# Fitting a nanobody to a RelE/ParE family toxin

How can a binder cover greasy side chains while also satisfying the charged and polar groups beside them? This site on a type II toxin-antitoxin system RelE/ParE family toxin from Pseudonocardiaceae poses that problem, with leucine, valine and tyrosine lying near lysine and arginine.

Target sequence: MTYSVKVLRPARKVLEKLARAQPKHAEAIEDAIEDLAEEPRPRCGKPLTGVPGVWRIRVGGYRVCYTINDGELLVLVVTISTRDDVYQMLRRYLGQ

Starting nanobody: EVQLVESGGGLVQAGGSLRLSCVASGITSGDAFIAWYRQPPGNERDWVATILGTLKLYADSVKGRFTVSRDNAKNTLYLQMNSLEPEDTATYYCWDLDSRIWGQGTLVTVSS

This is the structural model for those sequences.
Amino acid sequence: MTYSVKVLRPARKVLEKLARAQPKHAEAIEDAIEDLAEEPRPRCGKPLTGVPGVWRIRVGGYRVCYTINDGELLVLVVTISTRDDVYQMLRRYLGQ
Amino acid sequence: EVQLVESGGGLVQAGGSLRLSCVASGITSGDAFIAWYRQPPGNERDWVATILGTLKLYADSVKGRFTVSRDNAKNTLYLQMNSLEPEDTATYYCWDLDSRIWGQGTLVTVSS
Repeated sequence: MTYSVKVLRPARKVLEKLARAQPKHAEAIEDAIEDLAEEPRPRCGKPLTGVPGVWRIRVGGYRVCYTINDGELLVLVVTISTRDDVYQMLRRYLGQ
Repeated sequence: EVQLVESGGGLVQAGGSLRLSCVASGITSGDAFIAWYRQPPGNERDWVATILGTLKLYADSVKGRFTVSRDNAKNTLYLQMNSLEPEDTATYYCWDLDSRIWGQGTLVTVSS
């Protein structure tokens, strides 16, 4: 079963910046995001504590946060961050 | 270039309902991380709700009473507020993560 993958603008802008500055890191992140189309819940992925319905994978020093819609077969990439504490970033923006 | 315009606020009795709108321009709402916040009088802004694709997230204080939704054709986010309480009195704002832009806000006053 293959999911569609959509990348929200905040995450897309991080990838665009990386593609210019560090293209190998950008490629690794893009490959990991594409792999979510085939398996949205990889063994290396975890639900994000404190933000129900949001998942996280690590790619090098980056955290990729995304949502999964099984009914529409959609993976939505929300943010990409270099911070170790990605859930704190989302909690700050979401106020939880 | 990014603008968010909230509307639909007003005076309502406790137990009542209101529907707020947030019209976006300069960005596509379905491609954005936009959230609803509120600022009660004399207090800081608190997160209320957001929609990410089909995932709807709510602050505990509004769960079961508020519903967030999006109309991509109108580039608009909505906040349906039911069973309003005096504690819901606040100025309600939309906020866009990427641009860090706030709307002007719309005032909701809930009387007992």

All structures, and all verdicts on whether a change helps, hurts or leaves binding alone, come from computation rather than measurement. Residues are numbered sequentially along each chain. Each step modifies the best design so far, called the reference, and is compared with it.

## Step 1: T50N, L52N, L97I

What happens with two asparagines in CDR2 and an isoleucine in CDR3?

Binding is predicted to weaken greatly. In the reference, binder Thr50, Leu52 and Leu97 rest on target Leu94, Val78 and Pro10, respectively. The variant cannot be placed reliably, but polar amides may suit these nonpolar partners poorly.

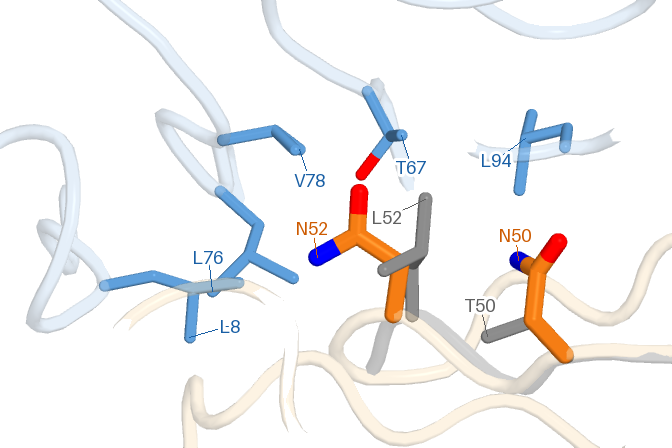
L52N and T50N near target Val78 and Leu94, with old side chains gray, new ones orange and target residues blue. The close-ups each come from a single predicted structure, whose polar contacts are dashed; the text counts only contacts that most of the models share.

## Step 2: L57Y, D98E

How do a CDR2 tyrosine and a longer CDR3 acid fare?

They are predicted to weaken binding. Binder Leu57 only grazes the target, while Asp98 forms salt bridges with target Arg9 and Lys13. Glutamate preserves the charge, and without a dependable pose the loss remains unexplained.

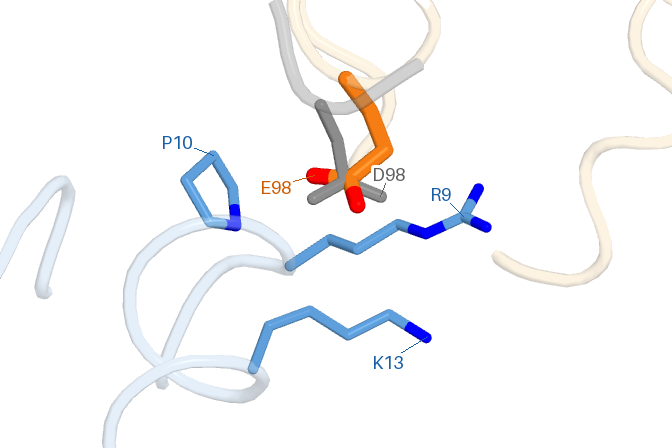
D98E near target Arg9, Pro10 and Lys13.

## Step 3: G30W, T50I

What follows from tryptophan in CDR1 and isoleucine in CDR2?

Weaker binding is predicted. Binder Gly30 hydrogen-bonds through its backbone to target Lys6, and Thr50 meets target Leu94. The new arrangement is uncertain, though replacing flexible glycine with a bulky residue could strain the loop.

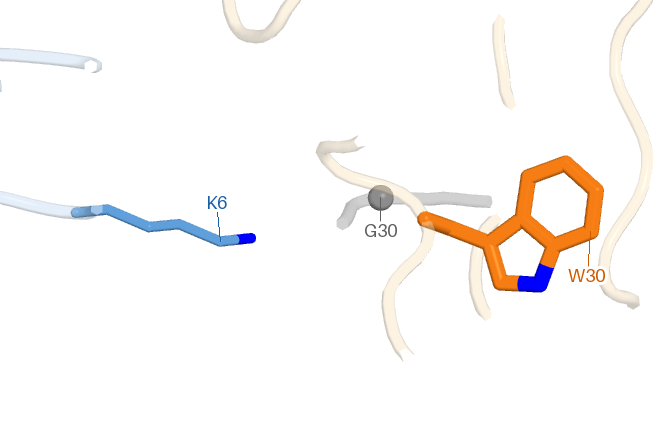
G30W near target Lys6.

## Step 4: A32Y, L57Y, L97Y

What does a tyrosine in each CDR do?

The trio is predicted to strengthen binding greatly and becomes the reference. Where Ala32 hardly touched, binder Tyr32 covers target Lys6, Leu74 and Leu76. Binder Tyr57 packs against target Leu94 and hydrogen-bonds to the Pro52 backbone. Binder Tyr97 keeps leucine's contact with target Pro10 and adds Leu8, Val78, Tyr93 and a hydrogen bond to the Val78 backbone.

The pose shifts, taking binder Leu52 off target Val78 and bringing binder Phe33 and Thr50 to target Tyr93. Tyrosine's broad ring and polar tip plausibly suit nonpolar patches edged by exposed backbone, but no single change can claim the gain.

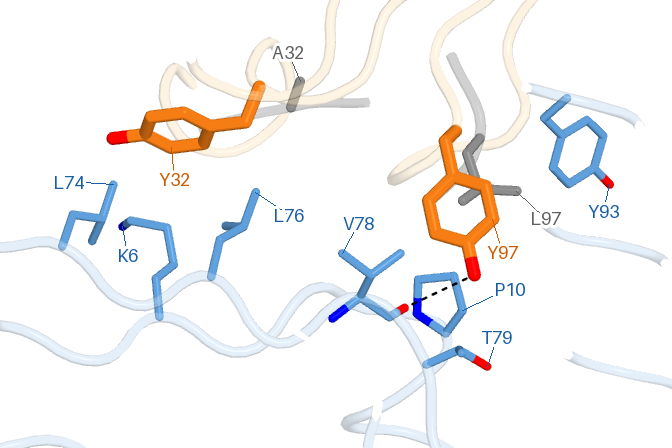
L97Y and A32Y near target Lys6, Pro10, Leu74, Leu76, Val78 and Tyr93.

## Step 5: Y57W, Y97V

What if the CDR2 ring grows and the CDR3 ring goes?

A large weakening of binding is predicted. Binder Trp57 retains the bond to target Pro52 but trades Leu94 for Gly53, Val54 and Thr67. As the pose shifts, binder Val97 meets target Pro52 and Tyr87, abandoning all of tyrosine's partners. Valine may be too small to fill that space.

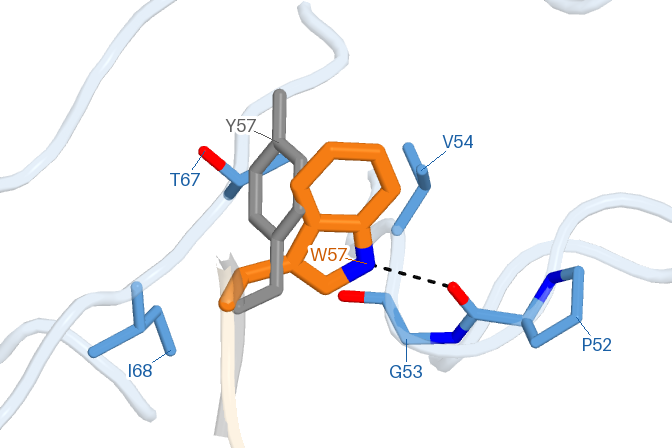
Y57W near target Pro52, Gly53, Val54 and Thr67.

## Step 6: S29R, W95Y, D98P

How does arginine in CDR1 combine with tyrosine and proline in CDR3?

The set is predicted to weaken binding sharply, and no trustworthy pose emerges. In the reference, binder Ser29 touches target Lys6, Trp95 touches target Tyr93, and Asp98 pairs with target Arg9. Removing an acid and adding a positive charge near basic residues may be unfavorable.

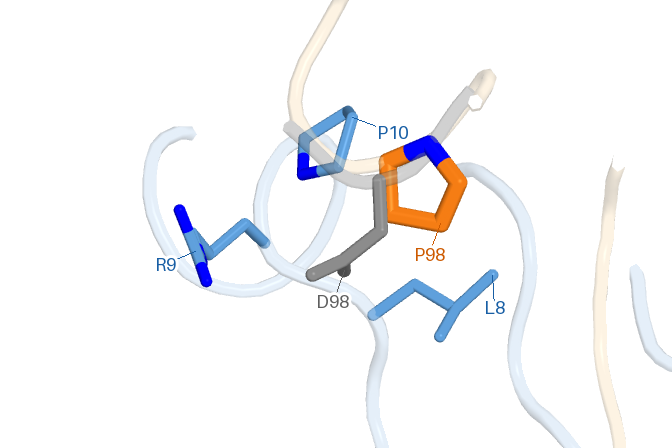
D98P near target Leu8, Arg9 and Pro10.

## Step 7: I27L, Y57K, R100E

What comes of a CDR1 isomer swap, a CDR2 lysine and a CDR3 charge reversal?

Predicted binding weakens greatly, with no reliable placement. Binder Ile27 and Arg100 had little or no contact, so suspicion falls on losing Tyr57's ring against target Leu94 and its bond to target Pro52.

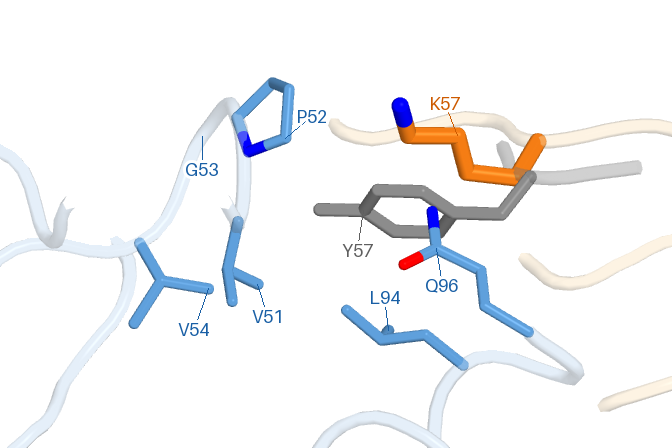
Y57K near target Pro52 and Leu94.

## Step 8: Y32L, Y97L

What does leucine do in place of the CDR1 and CDR3 tyrosines?

It is predicted to weaken binding substantially. Binder Leu32 loses target Leu74 and Leu76 and only brushes Lys6. Binder Leu97 keeps target Pro10 and Tyr93 but gives up Leu8 and Val78. Hydrophobicity alone seems insufficient without the rings' reach.

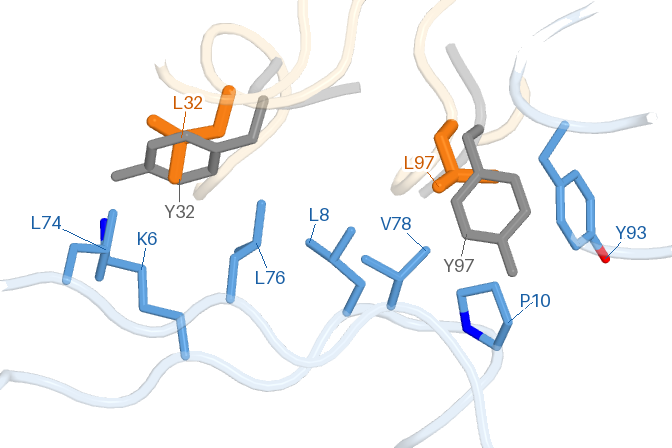
Y97L and Y32L near target Lys6, Leu8, Pro10, Leu74, Leu76, Val78 and Tyr93.

## Step 9: L52Y, Y97W

How do larger aromatics fare in CDR2 and CDR3?

Much weaker binding is predicted. Binder Leu52 lay against target Thr67, and Tyr97 among target Leu8, Pro10, Val78 and Tyr93. Crowding is possible at either position, though the pose is too uncertain to tell.

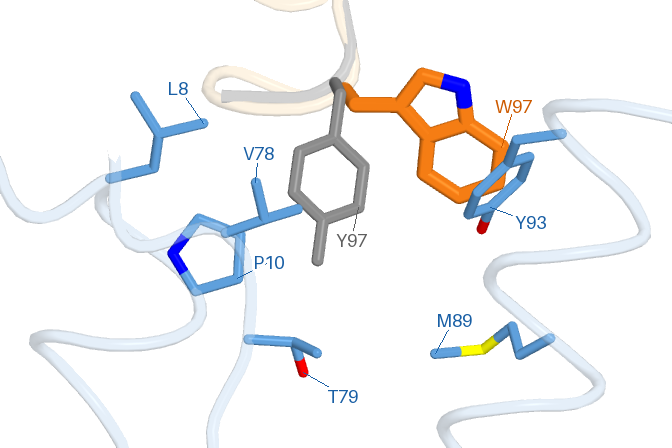
Y97W near target Leu8, Pro10, Val78 and Tyr93.

## Step 10: L52N, Y97S

What about smaller, polar residues at those positions?

These are predicted to weaken binding greatly, again without a credible pose. Asparagine removes the greasy side chain facing target Thr67. Serine keeps a hydroxyl but probably cannot span target Leu8, Pro10, Val78 and Tyr93 as tyrosine does.

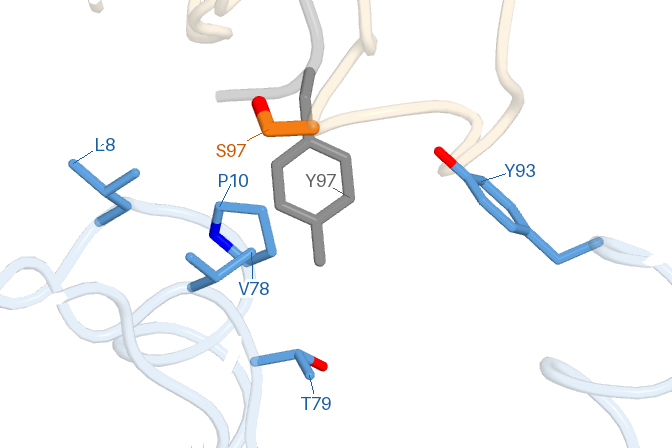
Y97S near target Leu8, Pro10, Val78 and Tyr93.

## Step 11: F33M, Y97H, D98N

What results from methionine in CDR1 with histidine and asparagine in CDR3?

Binding is predicted to weaken markedly. Binder Met33 keeps target Val78 and Tyr93 but loses Leu8 and Leu94, while binder His97 retains only target Tyr93. Binder Asn98 still bonds to the backbone of target Arg9 but cannot form a salt bridge. Lost packing and lost charge may both matter.

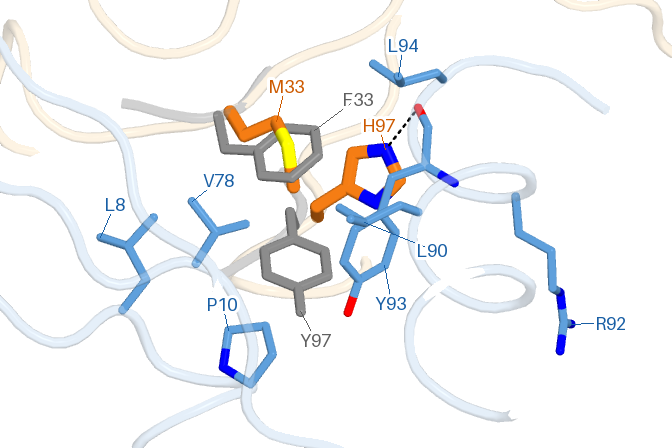
Y97H and F33M near target Leu8, Pro10, Val78, Tyr93 and Leu94.

## Step 12: G53N, T54N

How do neighboring asparagines in CDR2 perform?

The pair is predicted to strengthen binding and becomes the reference. Binder Gly53 had no lasting contact, whereas Asn53 hydrogen-bonds to target Thr67 and packs against Leu76. Binder Asn54 settles against target Asn69, which threonine only skimmed. Short amides appear to suit this more polar strand.

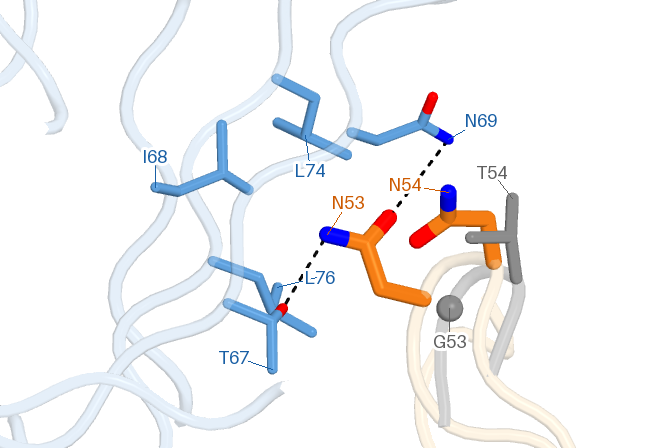
G53N and T54N near target Thr67, Asn69 and Leu76.

## Step 13: D31L, D98E, S99E

What happens with leucine in CDR1 and two glutamates in CDR3?

Stronger binding is predicted, and all three carry forward. Binder Glu98 keeps contact with target Leu8 and the Arg9 backbone, but its salt bridge moves from Arg9 to Arg12. Binder Glu99 pairs with target Arg9, which serine scarcely reached. Binder position 31 has no steady contact before or after, and Tyr97 loses its bond to target Val78.

Giving each arginine an acidic partner may explain the gain. D98E also appeared in step 2, so its value may depend on its surroundings.

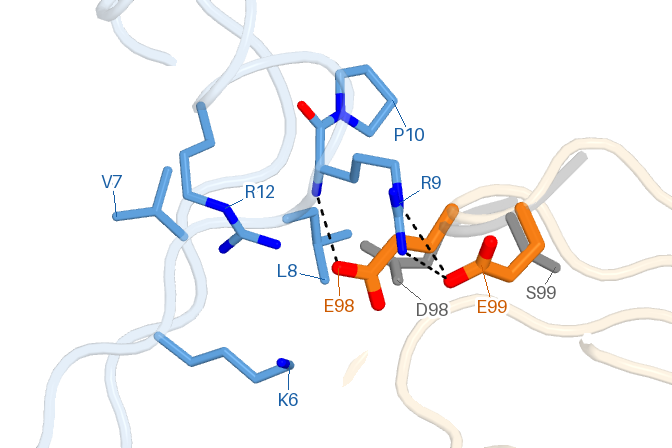
D98E and S99E near target Leu8, Arg9 and Arg12.

## Step 14: S29P, F33Y, Y97I

What do proline and tyrosine in CDR1 do alongside isoleucine in CDR3?

They are predicted to weaken binding greatly. Binder Pro29 lacks serine's hydrogen bond to target Lys6. Binder Tyr33 gains a bond to the backbone of target Tyr93 but loses Leu94. Binder Ile97 merely grazes target Tyr93, and the lost ring packing probably contributes.

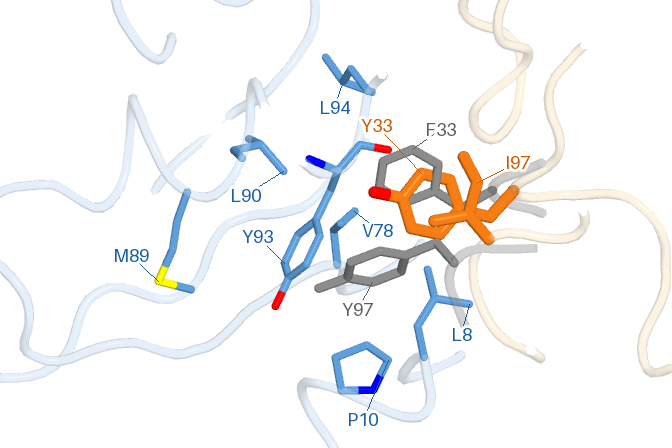
F33Y and Y97I near target Leu8, Pro10, Val78, Tyr93 and Leu94.

## Step 15: G30P, R100N

How do a CDR1 proline and a CDR3 asparagine compare?

Predicted binding is about the same, so the reference stays. Binder position 30 has no steady contact either way, and Asn100 loses only arginine's faint touch on target Pro10 and Tyr93. Binder Tyr32 gains target Leu8 and Tyr97 regains its Val78 bond, without evident benefit.

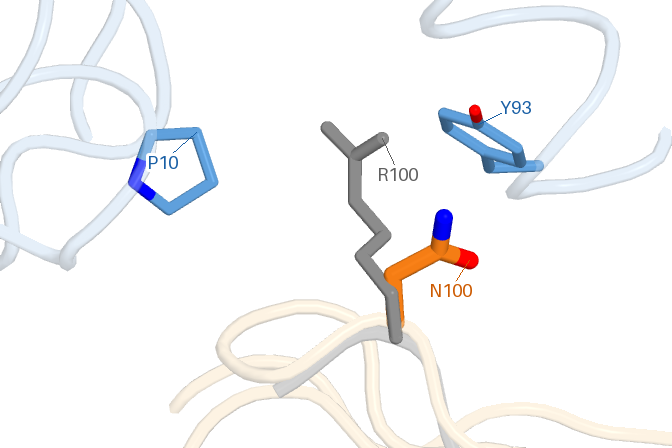
R100N near target Pro10 and Tyr93.

## Step 16: G30P, K56L

What if that proline accompanies a CDR2 leucine?

Binding is predicted to be essentially unchanged, and neither change is kept. The binder's tyrosines make the same gains as in step 15. Neither altered position steadily touches the target, which may explain the tolerance.

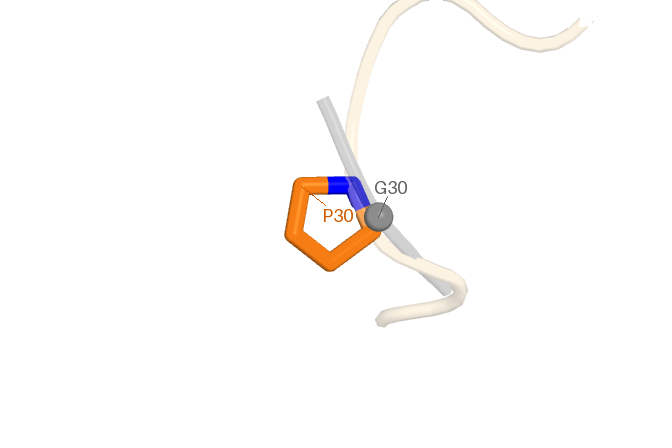
G30P, with no target residue close enough to draw.

## What the target wants

The best design comes from step 13 and carries D31L, A32Y, G53N, T54N, L57Y, L97Y, D98E and S99E. It has a confidently modelled interface and is predicted to bind much more strongly than the start.

Final sequence: EVQLVESGGGLVQAGGSLRLSCVASGITSGLYFIAWYRQPPGNERDWVATILNNLKYYADSVKGRFTVSRDNAKNTLYLQMNSLEPEDTATYYCWDYEERIWGQGTLVTVSS

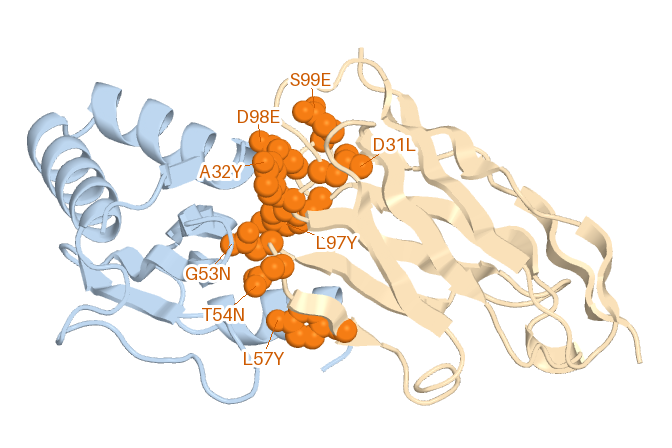
The whole final complex, with the target pale blue, the binder pale orange and side chains that differ from the start as orange spheres.

The predictions favor an aromatic core. Binder Tyr97 and Phe33 cover the target patch around Leu8, Val78 and Tyr93, Tyr32 reaches target Lys6, Leu74 and Leu76, and Tyr57 spans target Pro52 and Leu94. Binder Trp47, Thr50, Leu52 and Trp95 add packing around target Tyr93 and Leu94.

At the edges, they favor short amides at binder positions 53 and 54, facing target Thr67 and Asn69, and glutamates at 98 and 99, facing target Arg12 and Arg9.

They argue against shrinking the core rings, removing the acid at binder position 98 or putting asparagine at 52. Above all, they favor keeping Tyr97: every replacement, smaller or larger, belongs to a variant with much weaker predicted binding, although none is tested alone.